# Mutating a nanobody against HypA

An arginine on a strand near the end of the chain stands out in this site on HypA, a hydrogenase maturation factor from Bacteroidota. Nearby runs a helix rich in leucine and isoleucine.

Target sequence: MHELSIALGIVKIAEDETAKAKATSVTKIELEIGVLSGIELDSLNFIWESAIKDTVLEFAEKEIVVIKGKGKCVDCDTEFEMENLFDPCPYCQSYFKAILQGKELRVKALEVI

Starting nanobody: EVQLLESGGGEVQPGGSLRLSCAASGFTISDYIMSWYRQAPGKQREWVSTISYSGITDYAESVKGRFTISRDNAKNTLYLQMSSLRAEDTAVYYCAKIDIFSPDGELHFDFYWGQGTLVTVKP

Modelled complex:
Amino acid sequence: MHELSIALGIVKIAEDETAKAKATSVTKIELEIGVLSGIELDSLNFIWESAIKDTVLEFAEKEIVVIKGKGKCVDCDTEFEMENLFDPCPYCQSYFKAILQGKELRVKALEVI
Amino acid sequence: EVQLLESGGGEVQPGGSLRLSCAASGFTISDYIMSWYRQAPGKQREWVSTISYSGITDYAESVKGRFTISRDNAKNTLYLQMSSLRAEDTAVYYCAKIDIFSPDGELHFDFYWGQGTLVTVKP
Repeated sequence: MHELSIALGIVKIAEDETAKAKATSVTKIELEIGVLSGIELDSLNFIWESAIKDTVLEFAEKEIVVIKGKGKCVDCDTEFEMENLFDPCPYCQSYFKAILQGKELRVKALEVI
Repeated sequence: EVQLLESGGGEVQPGGSLRLSCAASGFTISDYIMSWYRQAPGKQREWVSTISYSGITDYAESVKGRFTISRDNAKNTLYLQMSSLRAEDTAVYYCAKIDIFSPDGELHFDFYWGQGTLVTVKP
């Protein structure tokens, strides 16, 4: 489901940016993916080769930087690492938190030729 | 304007088959990522299947081997062939057009939804 749509979205962005640069292919793509994004990396990696075939990304090196989840408890003001979006504050068990990072889904950089 | 009109829902016995259709207007379906989603009573909307602009397909694990997504570009219509239906497949089924854009390097997805068609698999 979601992972194929994500891979196809990345291909679309890479093709648009490659065309803007008047280049022909991508040699490296750098992605930032947050642990709270809901993206299953194993699933994304599994379908990646099918999604990039015959595209500007077909021969590109892929680098994924995983961004740790971080929240701030609204009730006790503690910052804490999060592995799941619904994790409660580990100190006071509140479910009310601000998400500081971990929802990223970003094409950070492209190297083209 | 973008319009998506689902049809083909109805009541069916367990093990039965249905074919859902989604007639699209205002855009060419082969230029976009098209998906089926479903929503059972009291549940969140969940992904069922996706077809890419190049024809690559994928399915939720719960429907693999039973459902087939396809399209007819001449009729600008998306299909979902459902077979071996089970009670847990009972839901309103939605056709979706997915737009992708990245104004700041972050991927964004806009979903355009149809009105849905009800599928009921008798217990």

Every structure and effect described here came from computer prediction, with nothing measured. Numbering is sequential along each chain, not an antibody scheme.

In the starting model, binder I33 and S52 met target L8, and binder D58 met target L4. In CDR3, I100, S102, L107 and F109 covered the same helix, while G105, E106 and L107 hydrogen-bonded to the target strand. This design was the first lead, and mutations were carried forward only when a step improved the prediction.

## Step 1

Introducing D58→I/I98→H/F109→W sharply lowered predicted affinity. The original residues had met target L4, S5 and I6, but the variant could not be placed reliably, leaving the cause open.

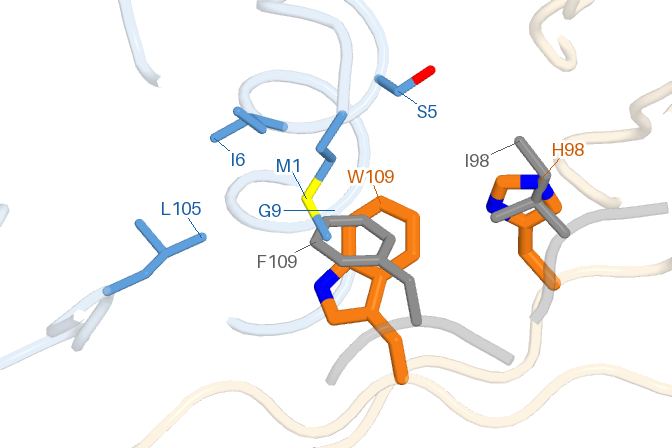
F109→W and I98→H near target S5 and I6, with old side chains gray, new ones orange and target residues blue. The close-ups each come from a single predicted structure, whose polar contacts are dashed; the text follows the consensus of the predictions, so the two can differ.

## Step 2

The Y53→R/T57→I variant was predicted to bind worse than the current lead. Both CDR2 residues had made only glancing contacts, Y53 with target L8 and K12, and T57 with target L4. The new pose was too uncertain to explain the loss.

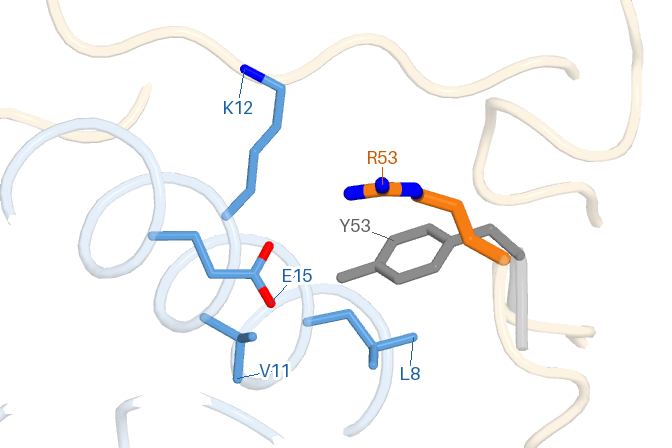
Y53→R beside target L8, K12 and E15.

## Step 3

The I56→L/T57→L form performed on a par with the current lead in the model and was not kept. Leucine 56 brushed target S50 and A51 as isoleucine had, and just reached L4, while binder position 57 lost its faint L4 contact.

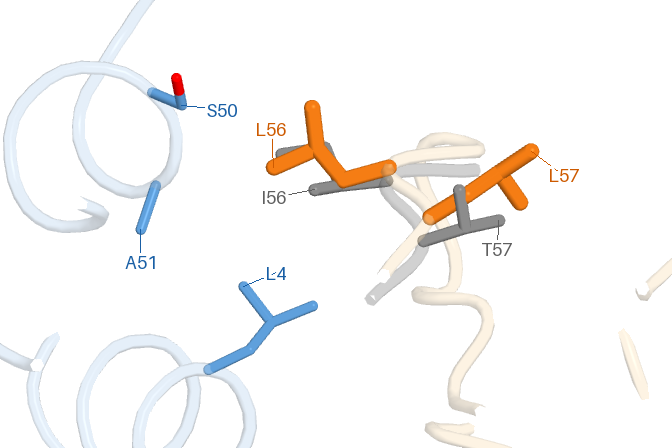
I56→L/T57→L near target L4, S50 and A51.

## Step 4

Making Y53→L/D58→E/I100→Y reduced computed affinity and left the pose uncertain. Binder I100 had rested on target G9, where the lack of a side chain lets a partner approach the helix closely. Tyrosine may have been too bulky there, though it was not tested alone.

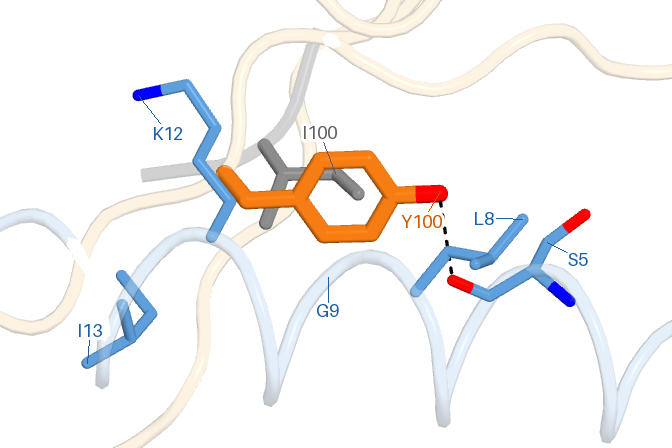
I100→Y near target G9, K12 and I13.

## Step 5

For I33→Y/T50→Y/F109→K, modelled binding was far worse, with no dependable pose. Two large rings replaced smaller side chains near target L4, S5 and L8, and a charge replaced the ring covering target S5 and I6. Either crowding or lost hydrophobic contact could be responsible.

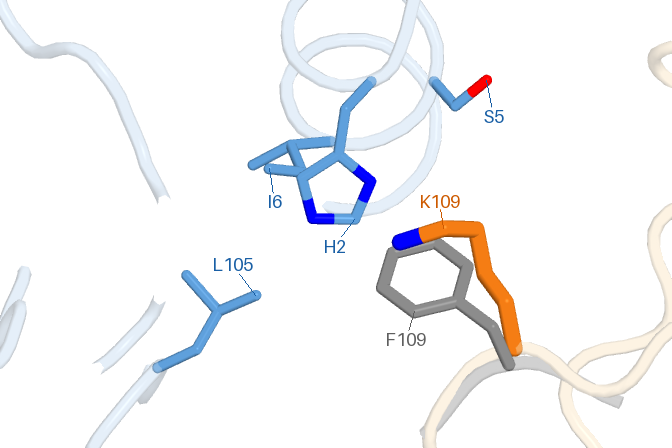
F109→K, overlaid on the lead's pose, near target S5 and I6.

## Step 6

The D58→I/I98→L form fared far worse than the current lead in the prediction. Binder D58 had leaned on target L4, and I98 had grazed target S5. With no trustworthy new structure, their effects could not be separated.

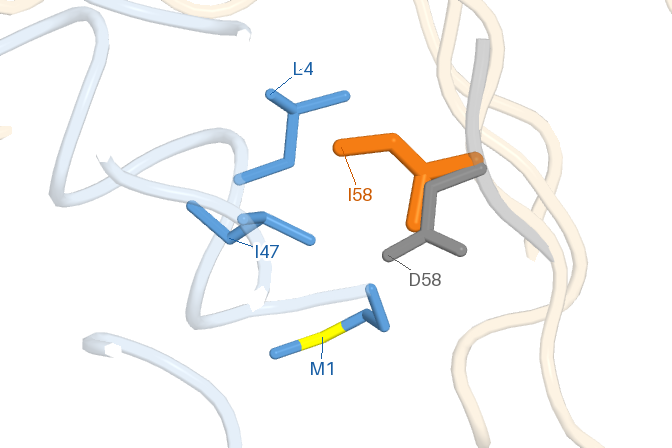
D58→I, overlaid on the lead's pose, near target M1, L4 and I47.

## Step 7

Putting S102→R/L107→R/F109→V into CDR3 greatly lowered expected affinity, and no clear pose emerged. Binder L107 had nestled among target G9, I10, I13 and L105, with S102 also against I13. Such a greasy surface is probably a poor home for arginines.

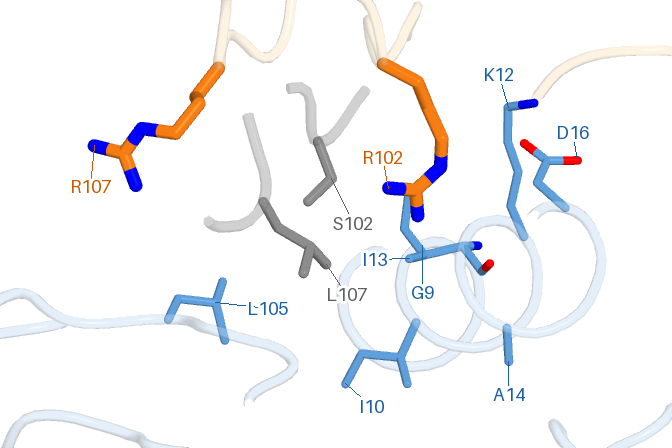
L107→R and S102→R, overlaid on the lead's pose, near target I10, I13 and L105.

## Step 8

The Y53→R/F101→G variant was predicted to bind about as well as the current lead, which stayed. Binder R53 lay against target K12 and formed a salt bridge with E15, while G101 gave up a light touch on target I13. The effects may have cancelled, or both been small.

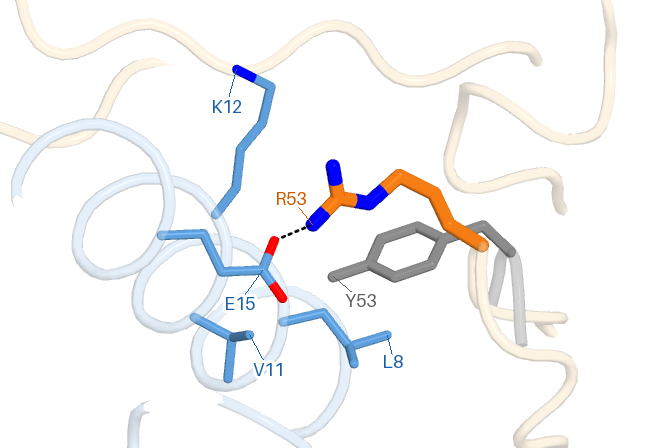
Y53→R beside target K12 and E15.

## Step 9

The Y53→R/F109→W form performed worse in the model and lacked a reliable pose. Since R53 was tolerated in step 8, suspicion fell on tryptophan, which may fit target S5 and I6 less well than phenylalanine.

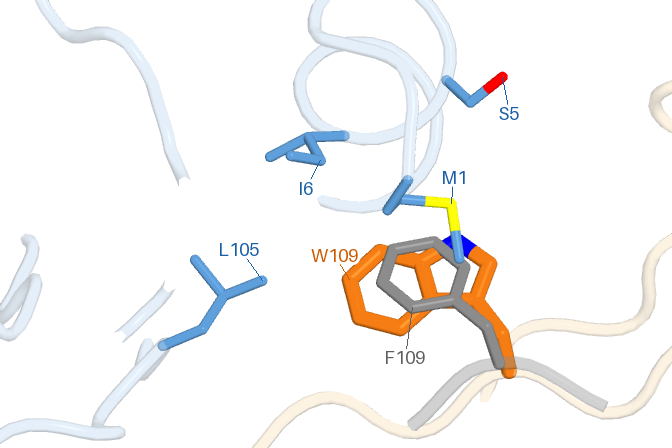
F109→W near target S5, I6 and L105.

## Step 10

Introducing Y53→F/E106→I cut predicted affinity steeply. Binder E106 had lain along target E104 and L105, hydrogen-bonding to the latter's backbone and forming a salt bridge with target R106. Isoleucine's side chain can make neither bond, but the uncertain pose left that explanation tentative.

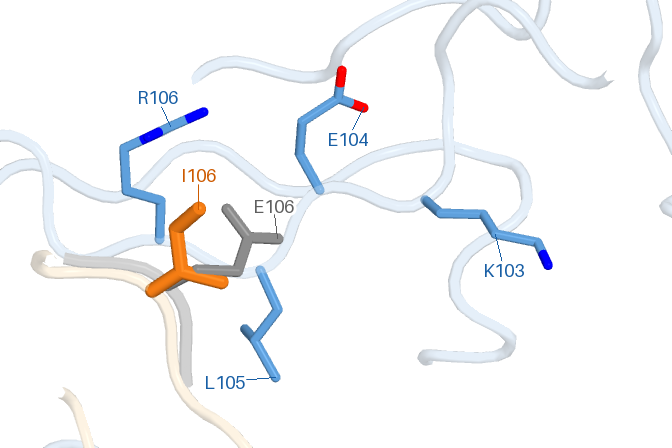
E106→I beside target E104, L105 and R106.

## Step 11

Computed binding for I33→Y/I56→T/L107→Y was far worse, and its placement was doubtful. Tyrosine may have been too large to replace binder I33 against target L8, or binder L107 between helix and strand.

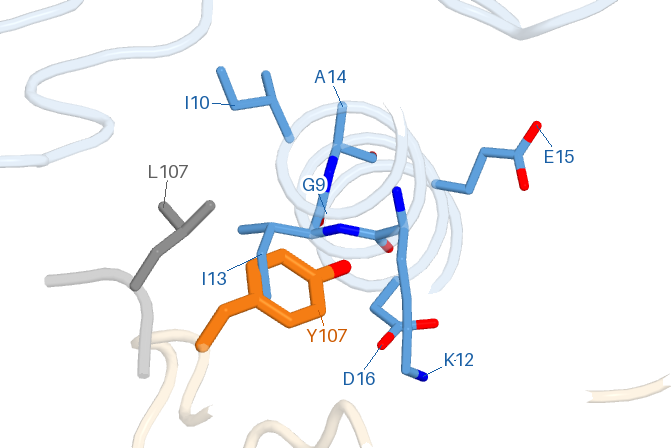
L107→Y, overlaid on the lead's pose, near target G9, I10 and I13.

## Step 12

The Y53→D/L107→A form fell far below the current lead in the prediction, with no settled pose. Alanine would probably leave a gap where binder L107 had met target I10, I13 and L105, although the new aspartate may also have contributed.

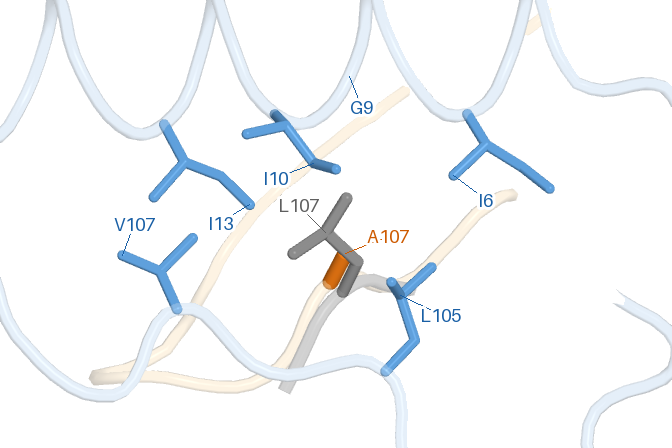
L107→A among target I10, I13 and L105.

## Step 13

Making T57→I/I98→R/S102→G greatly weakened modelled affinity. Binder T57 and I98 had skimmed target L4 and S5, and S102 had sat against target I13. No credible structure showed which change mattered.

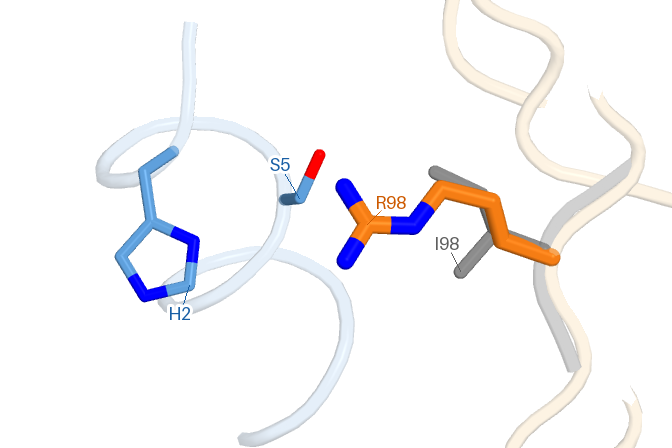
I98→R, overlaid on the lead's pose, near target H2 and S5.

## Step 14

The Y53→W/I56→L variant was predicted to bind better and became the current lead. Loose CDR2 contacts tightened: W53 pressed against target L8, and L56 against target L4, S50 and A51. Fuller hydrophobic packing plausibly helped. L56 had brought no gain alongside L57 in step 3, so its value may depend on its neighbours.

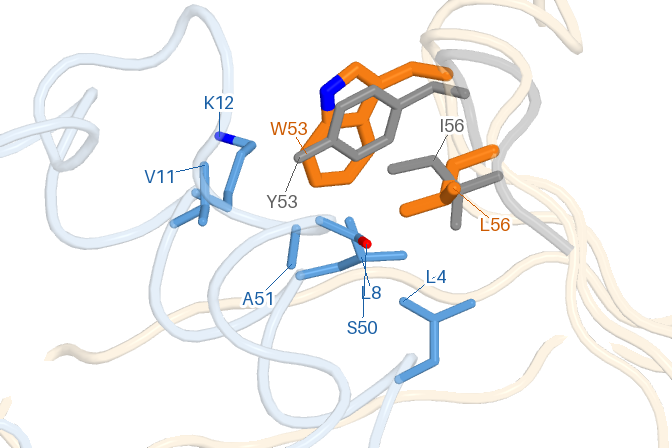
Y53→W/I56→L near target L4, L8, S50 and A51.

## Step 15

The I98→V/E106→R form performed worse in the model than the new lead. The salt bridge to target R106 gave way to two positive charges close together. Binder V98 also lost touch with target S5, and binder F109 with target G9, so charge need not have been the cause.

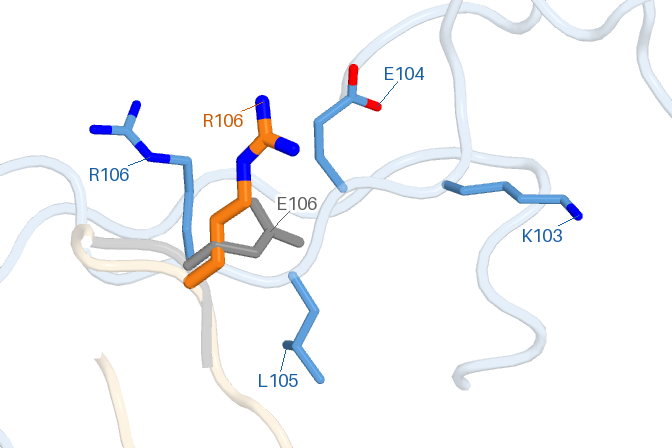
E106→R beside target E104 and R106.

## Step 16

Introducing G105→L/E106→R/D110→E raised predicted affinity, and all three joined the current lead. Binder L105 kept glycine's backbone hydrogen bond to target V107 and added packing against target E17 and V107. Binder R106 rested on target R106 without the old salt bridge, and E110 made no lasting contact.

Binder L107 traded target I10 for I6, and F109 lost target G9. The new leucine seems the likeliest source of the gain, though no variant isolated it.

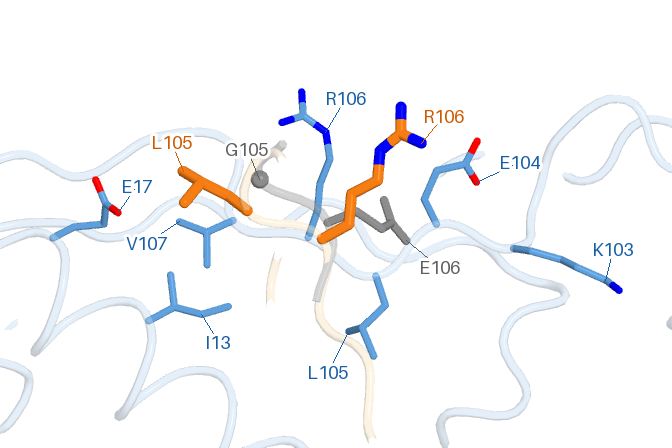
G105→L and E106→R near target E17, R106 and V107.

## Step 17

For D58→H/F111→H, computed binding was far worse than the current lead's. Binder H58 still met target L4, and position 111 still had no steady contact. Elsewhere, binder S52 lost target L8 and L56 lost target L4 and S50, while W47 gained target L4 and W53 gained V11 and K12. This reseating of CDR2 may have been costly.

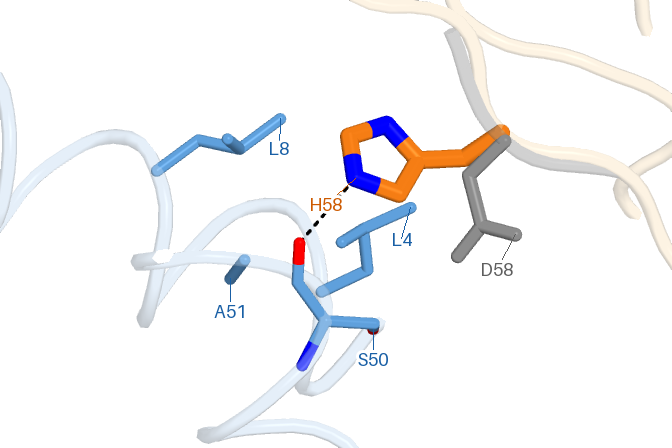
D58→H near target L4 and S50, with the old binder overlaid on the new pose.

## Step 18

The I33→V/F111→L form did far worse in the prediction. In CDR1, the shorter V33 kept target L8 but lost S5, which the lead's isoleucine reached, while binder L111 picked up target M1. These small changes hardly explain so large a drop.

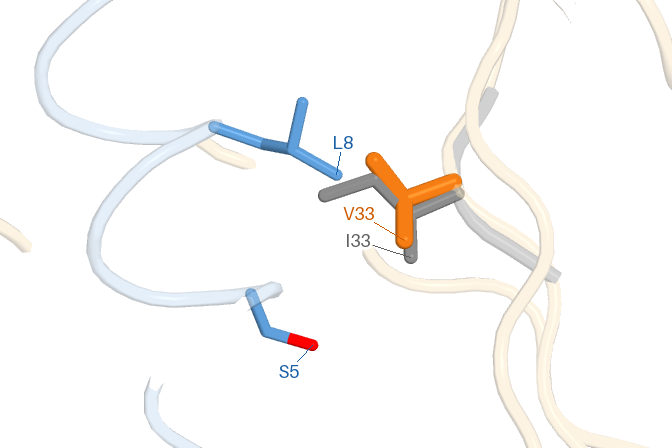
I33→V beside target S5 and L8.

## Step 19

Introducing S102→D/L107→G sharply lowered expected affinity and left no convincing pose. Glycine removed the side chain that had touched target I6, G9, I13 and L105, while aspartate put a charge at a position facing target I13. Both plausibly hurt.

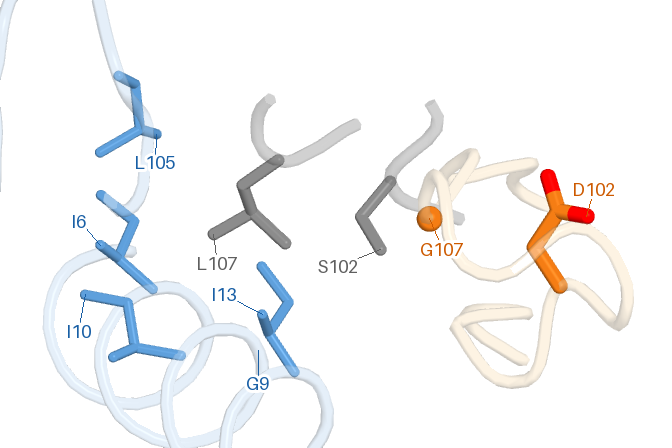
S102→D/L107→G, overlaid on the lead's pose, near target I6, I13 and L105.

## The final design

The best design came from step 16 and carried Y53→W/I56→L/G105→L/E106→R/D110→E. It was predicted to bind far better than the start, with moderate confidence in the modelled interface.

Final sequence: EVQLLESGGGEVQPGGSLRLSCAASGFTISDYIMSWYRQAPGKQREWVSTISWSGLTDYAESVKGRFTISRDNAKNTLYLQMSSLRAEDTAVYYCAKIDIFSPDLRLHFEFYWGQGTLVTVKP

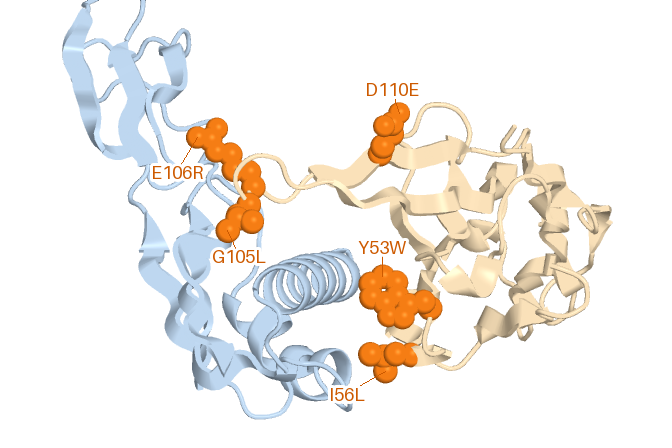
The final complex, with the target pale blue, the binder pale orange and mutated side chains as orange spheres.

## What this target wants

The predictions favor hydrophobic cover along the target's first helix, together with backbone hydrogen bonds to its strand. Binder L107 supplied both, supported on the helix by I33, I100, S102 and F109. The gains came with tryptophan at binder 53 against target L8, leucine at 56 against target L4, S50 and A51, and leucine at 105 against target E17 and V107. The salt bridge from binder 106 was dispensable in that final setting.

They disfavor making binder L107 smaller, aromatic or charged. Every variant that replaced binder I33, D58, I98, S102 or F109 also lost ground. Because mutations always came in groups, these are positions to treat cautiously, with none shown to be essential on its own.